Mutating a helical minibinder against a Jatrophihabitans ferritin-like protein

The starting design was a 64-residue minibinder that laid two helices against a helical face of its target, a ferritin-like domain-containing protein from Jatrophihabitans sp.

Target sequence: MGDEDMDVEAVRKQLSVAVSQQLGSMVSLTVLAGSLRGAAYVGLKLRLREFAVAEVTDTERLVEMFCALGGQLQPMEVPPPPSTDSATALKEFIERDKQVMASLHAVIPHSGQEPQSEALEHLVEHVLLRKQEQLDFLLLAQD

Starting binder: SSEDEELKKDIKLVKKLIKYLKKELKELEENSGPGDKSSKNMQKITKKEIKELEEVFKELKKEQ

Co-folded model of the target and the binder:
Amino acid sequence: MGDEDMDVEAVRKQLSVAVSQQLGSMVSLTVLAGSLRGAAYVGLKLRLREFAVAEVTDTERLVEMFCALGGQLQPMEVPPPPSTDSATALKEFIERDKQVMASLHAVIPHSGQEPQSEALEHLVEHVLLRKQEQLDFLLLAQD
Amino acid sequence: SSEDEELKKDIKLVKKLIKYLKKELKELEENSGPGDKSSKNMQKITKKEIKELEEVFKELKKEQ
Repeated sequence: MGDEDMDVEAVRKQLSVAVSQQLGSMVSLTVLAGSLRGAAYVGLKLRLREFAVAEVTDTERLVEMFCALGGQLQPMEVPPPPSTDSATALKEFIERDKQVMASLHAVIPHSGQEPQSEALEHLVEHVLLRKQEQLDFLLLAQD
Repeated sequence: SSEDEELKKDIKLVKKLIKYLKKELKELEENSGPGDKSSKNMQKITKKEIKELEEVFKELKKEQ
């Protein structure tokens, strides 16, 4: 249930968390594309590269919306390096990215019904859909 | 042994990925038109992924 107008302060706070996590996800995908090892995983690296490129575009749009709403970017943290075990590295990424998805989803209840809120919701839902598609593919490599 | 079990897991994963990617490629080919550059690029990437995985599958089967 939304208010007539966006709760801008709440959106700004929640989107700040989501943007920080999304930046980490983008870096983590890039690192995985370069670092994943094992004969069975070599084919995944091309797909991971494509995922990382798509995340760059989504991250840029999220940052643009955040700044337009008066958000101020926080210092960026570098994600920890992935496990040297490929299955573990993928599992760790999947679990972190589920948390990013939860943070993105938590933005939506604070939006309103005005055009800017519709744009925010559309953007967040687009990013969520892309992340779900990526996770569904990566889950093929899990038991 | 742990080594034999790992080989079996690798073969199973590679087969699963090949099957998935071939299905994705078929859908891309059926749903794209001549001017869809994004679809053509993804088809090219997917074909390359399948080729690489088929070579990996061949090598893994030699060890089995």

The binder's first helix set L13, L17 and Y20 on a largely nonpolar patch formed by target A40, Y41, L44, F137, L140 and A141. Its second helix ran along the target from A39 to E50, and binder E24 and E49 both formed salt bridges with target R47. All structures and binding effects here were computed, not measured. Each round started from the best design so far, the incumbent.

In round 1, the K16R variant's predicted affinity stayed about level with the start. Arginine kept the lysine's hydrogen bond to the backbone of target L140 and traded packing on that residue for a salt bridge with target D143. The exchange apparently evened out, and K16 stayed.

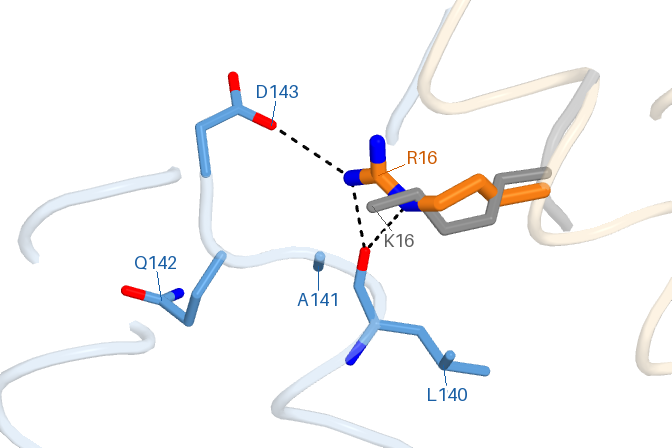
K16R beside target L140 and D143, with the old side chain gray, the new one orange and target residues blue. These views use one predicted model apiece and draw its polar contacts as dashes; the text counts only contacts that most of the models share.

The binder bearing L13Q/M42F, in round 2, was predicted to underperform the incumbent. Binder L13 had rested against target A40, Y41 and A141, while M42 only grazed target R47. The variant could not be placed reliably. A polar glutamine on that nonpolar patch was a plausible cause, but neither mutation was tested alone.

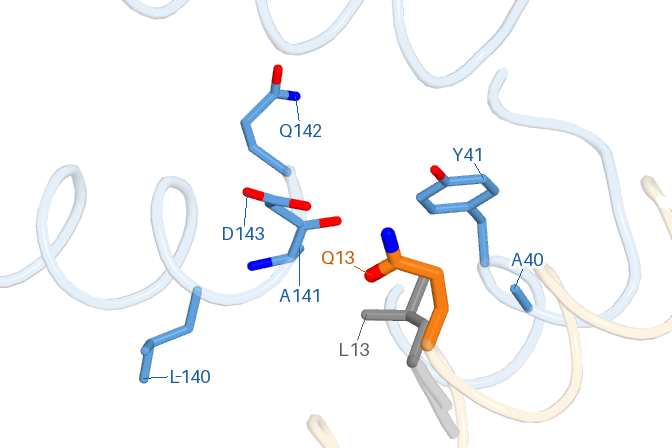
L13Q near target A40, Y41 and A141.

With K16R/E49I in round 3, modelled binding went down. No dependable pose emerged, but K16R alone had been neutral, which pointed to E49I. Isoleucine could supply neither the glutamate's salt bridge with target R47 nor its hydrogen bond to that residue's backbone.

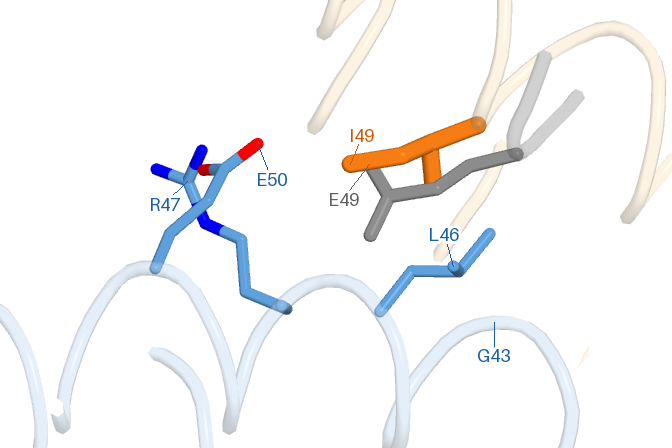
E49I near target L46, R47 and E50.

When round 4 introduced I45L, the prediction was steady binding. Both isomers lay against target E50 from the second helix, so the different branching seemed to matter little, and I45 remained.

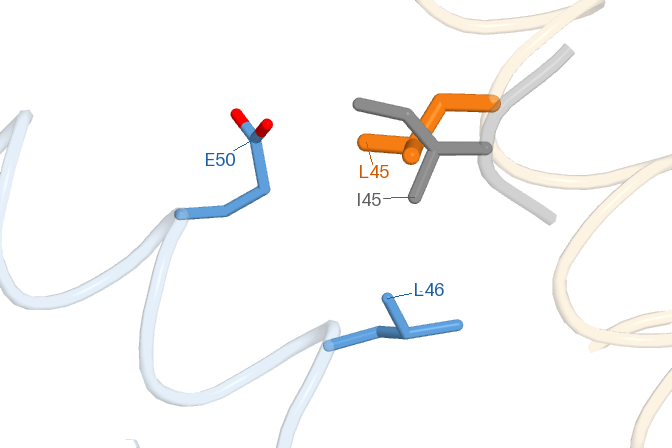
I45L beside target L46 and E50.

Round 5 brought V56A, and the computed outcome was essentially no change. Valine had sat against target A39, whereas alanine only brushed target A39 and V42. This contact probably contributed little, and the incumbent stood.

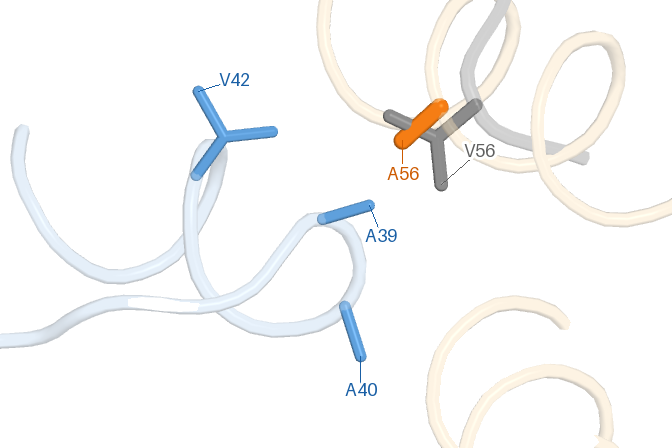
V56A near target A39 and V42.

L21A, in round 6, seemed to diminish predicted affinity. The first-helix leucine had made only glancing contact with target R47 and F137, and the variant's pose was uncertain. Those light contacts hardly explained the drop, though the leucine's bulk may have supported the neighboring side chains.

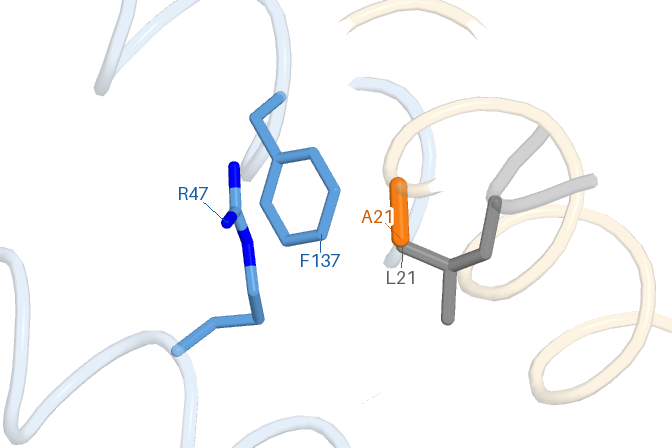
L21A beside target R47 and F137.

In round 7, the K9M/L17A variant's expected affinity sank below the incumbent's. Binder K9 had no lasting target contact, while L17 had nestled against target L44 and L140. Losing that hydrophobic packing was the likelier cause, although the mutations came together and gave no trustworthy pose.

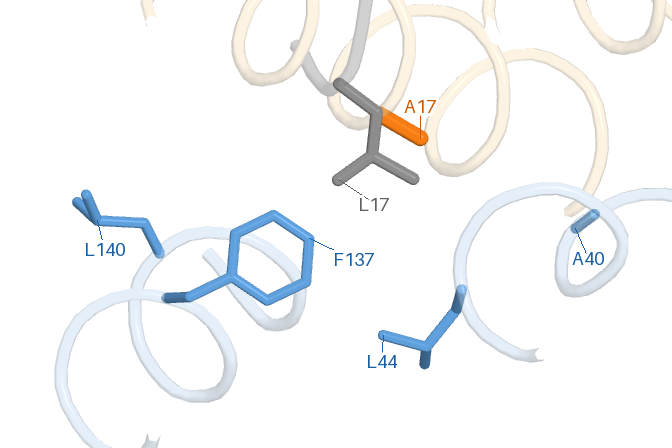
L17A near target L44, F137 and L140.

The binder bearing L21F outperformed the incumbent in the round 8 prediction. Phenylalanine pressed against target R47 and F137, which leucine had scarcely reached, probably because a broad, flat ring suits both an arginine and another aromatic. Elsewhere, binder L53 gained contact with target V42, and binder K48 left target L46. L21F was carried forward.

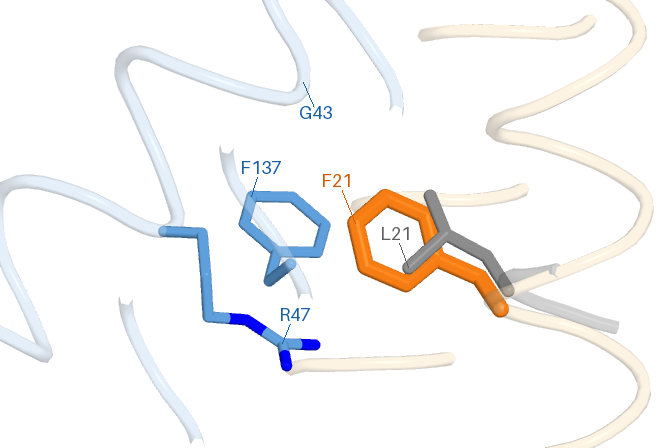
L21F beside target G43, R47 and F137.

With E49D/V56L in round 9, computed binding stayed put. Aspartate preserved the contact with target L46 and the salt bridge with target R47, and leucine still lay on target A39. Among other shifts, binder T46 gained a hydrogen bond to R47. The main interactions seemed conserved, and neither mutation was kept.

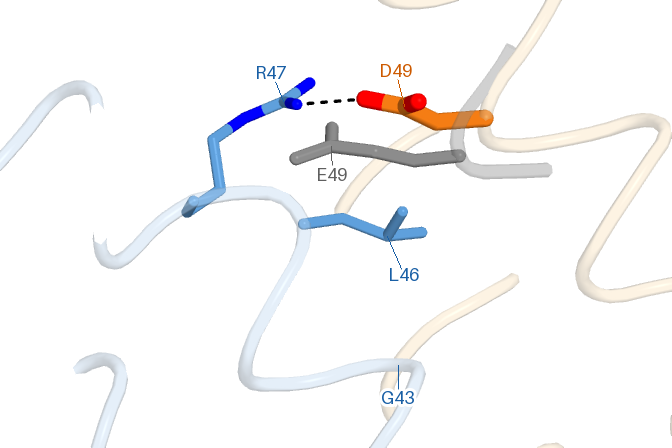
E49D near target G43, L46 and R47.

Introducing K16L/E52N in round 10 gave much looser predicted binding, with no reliable pose. Leucine could not replace the lysine's hydrogen bond to the backbone of target L140, while binder E52 had only skimmed target V42 and L46. Asparagine also favors helices less than glutamate does, so either mutation might have hurt.

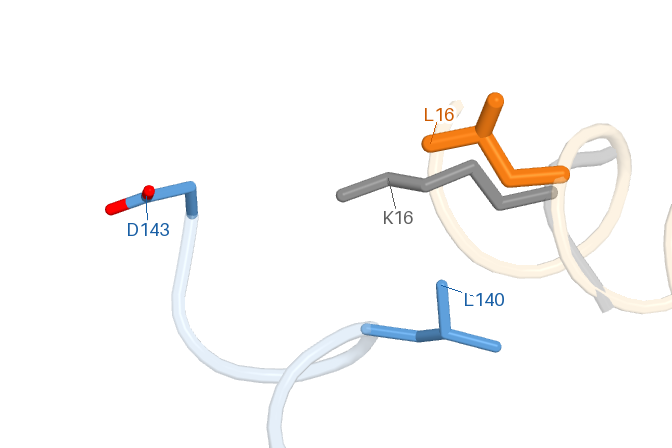
K16L laid onto the earlier design's pose, near target L140 and D143.

Round 11 applied K16R to the L21F incumbent, and the modelled outcome was again no real change. Both side chains hydrogen-bonded to the backbone of target L140, suggesting that either long, basic residue would serve. Binder L17 also picked up target G43, but lysine stayed.

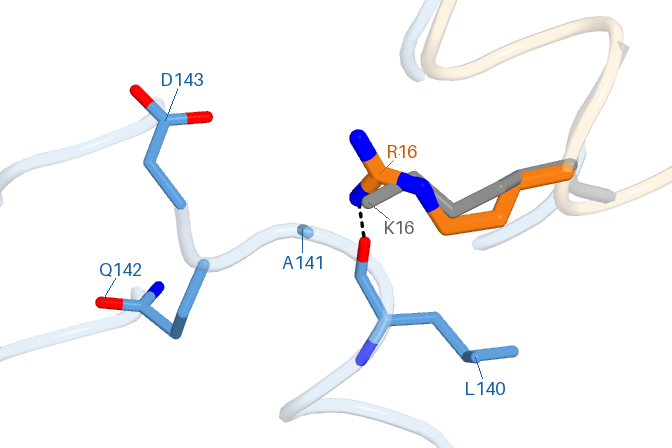
K16R beside target L140, A141 and D143.

M42K, in round 12, appeared to enhance computed affinity. Neither residue at this second-helix position held a steady target contact, so direct contacts did not explain the gain. Elsewhere, binder K16 gained a salt bridge with target D143 and binder L17 met target G43, while binder E49 came near the like-charged target E50 and binder L53 lost target V42. The benefit may have been indirect or electrostatic. L21F/M42K became the incumbent.

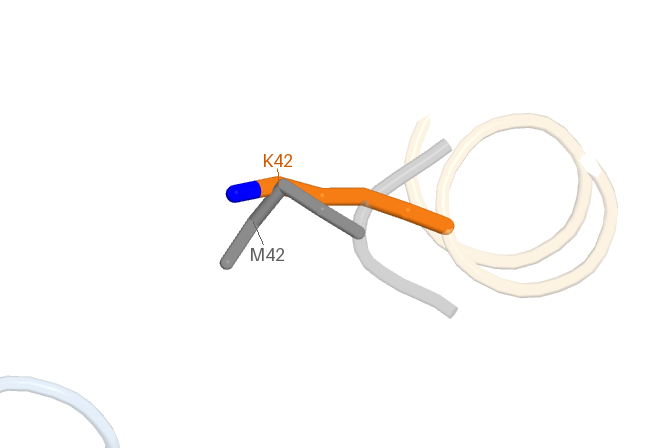
M42K, with no target residue close enough to be drawn.

In round 13, the E49I variant's predicted affinity sank far below the incumbent's. Isoleucine still touched target L46 and removed the like-charge pairing with target E50, but the salt bridge with target R47 vanished, as did binder L17's contact with target G43. The bridge was apparently worth much more than the nearby repulsion cost.

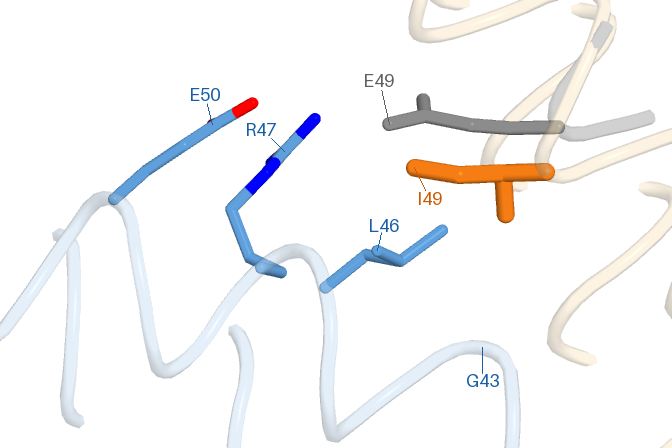
E49I among target G43, L46, R47 and E50.

The binder bearing Y20L/E52L, in round 14, was predicted to outperform the incumbent by a wide margin. L20 kept the tyrosine's contacts with target F137 and L140 and added A141, while L52 settled onto target V42, which glutamate had merely grazed. Binder L13 gained target L44, binder K16 exchanged its hydrogen bond for packing on target A141 and D143, and binder F21 lost target F137. Both leucines plausibly suited their nonpolar surroundings, but their shares could not be separated. Both were carried forward.

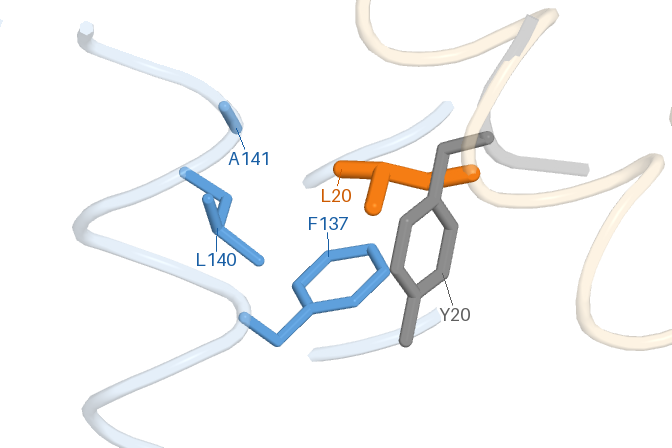
Y20L beside target F137, L140 and A141.

With E49D alone in round 15, expected binding went down. Aspartate stayed against target L46 and near target E50 but lost the salt bridge with target R47. It had kept that bridge in round 9, so the shorter side chain's reach probably depended on the surrounding design.

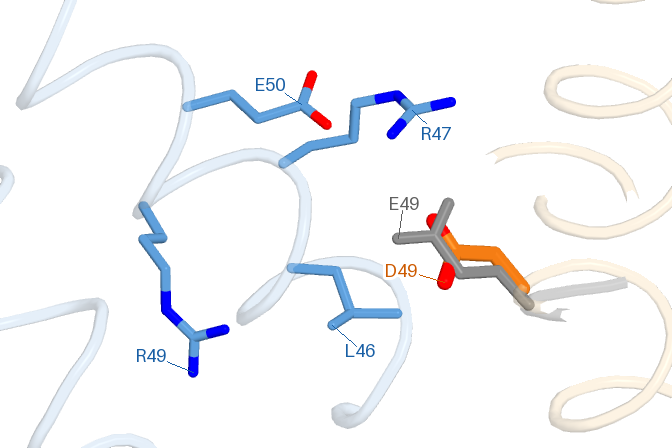
E49D near target L46, R47 and E50.

When round 16 introduced F21Q, the prediction was far looser binding. The ring had lain over target G43 and R47, and the variant had no well-defined pose. Glycine leaves room for a bulky neighbor, and a flexible, polar glutamine presumably filled it poorly.

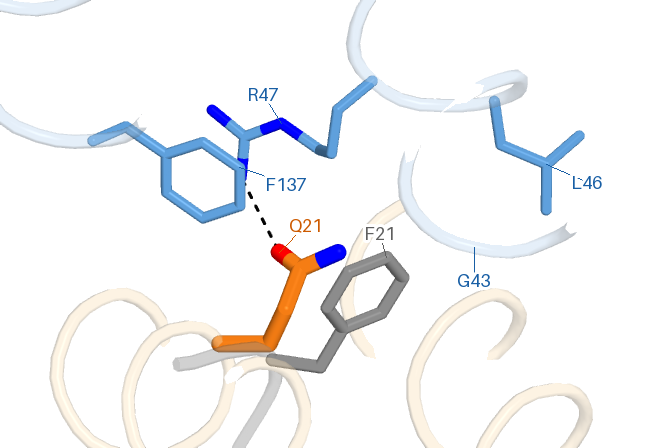
F21Q near target G43, R47 and F137.

Round 17 brought K12Y, and the computed outcome was no appreciable change. The lysine's hydrogen bond to the backbone of target D143 gave way to a faint touch from tyrosine. That bond, at the end of the target chain, seemed dispensable, and the incumbent stood.

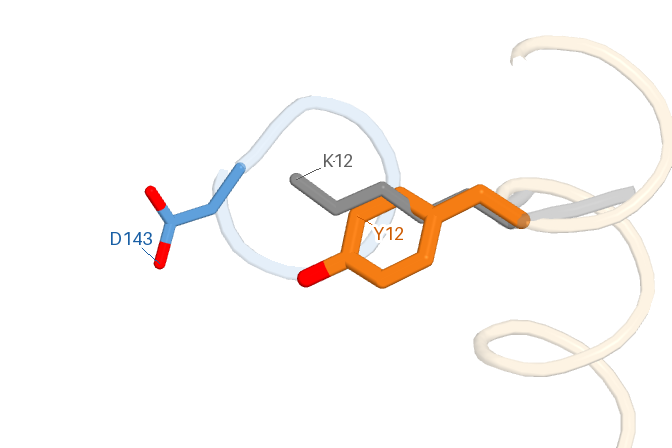
K12Y beside target D143.

L17K, in round 18, seemed to diminish predicted affinity sharply. Leucine had been tucked against target G43, L44 and F137. The variant could not be positioned with confidence, but burying a charge among those nonpolar residues would probably have been costly.

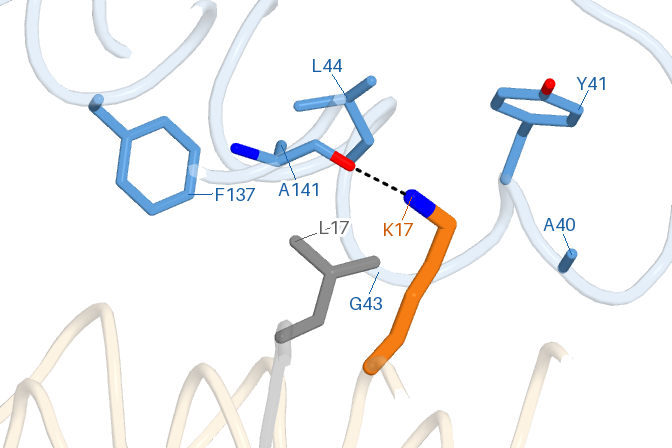
L17K among target G43, L44 and F137.

In round 19, the L13Y variant's modelled affinity fell far below the incumbent's. Leucine had fitted among target A40, Y41, L44 and A141. No convincing pose was found for tyrosine, which was perhaps too large for the site or left its hydroxyl without a partner.

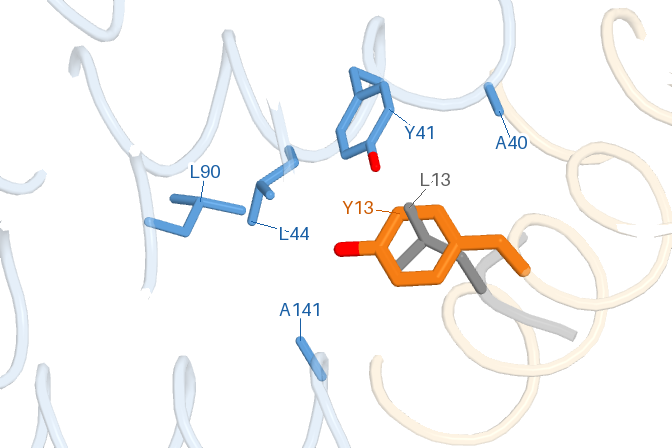
L13Y among target A40, Y41, L44 and A141.

The best design overall was Y20L/L21F/M42K/E52L, which had a confidently modelled interface and was predicted to bind far better than the start.

Final binder: SSEDEELKKDIKLVKKLIKLFKKELKELEENSGPGDKSSKNKQKITKKEIKLLEEVFKELKKEQ

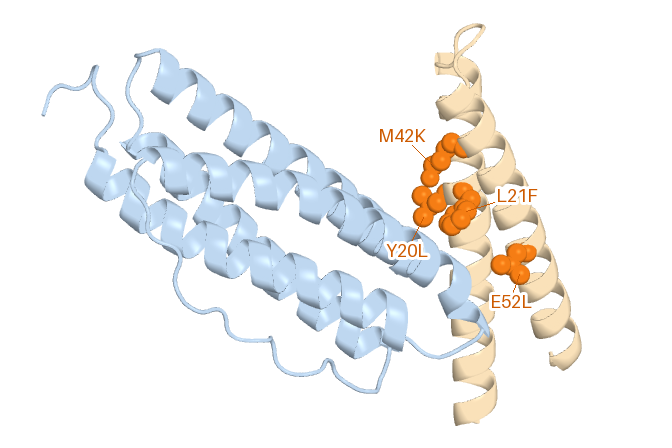
The final complex, with the target pale blue, the binder pale orange and the side chains that differ from the start as orange spheres.

For this target, the predictions favored a hydrophobic stripe on the binder's first helix: leucines at 13 and 17 for the patch around target A40, L44 and F137, and phenylalanine at 21 over target G43 and R47. Leucines at binder 20 and 52 were favored as a pair. Target R47 called for an acidic partner at binder 49, most dependably glutamate, alongside the untested binder E24. Lysine was favored at binder 42, and in the final model it formed a salt bridge with target E50 despite lying near R47.

Binder positions 12, 45 and 56 tolerated the mutations tried, and 16 accepted arginine. The predictions argued against tyrosine at 13, lysine at 17, a small or polar residue at 21, and any replacement at 49 that gave up the salt bridge with target R47.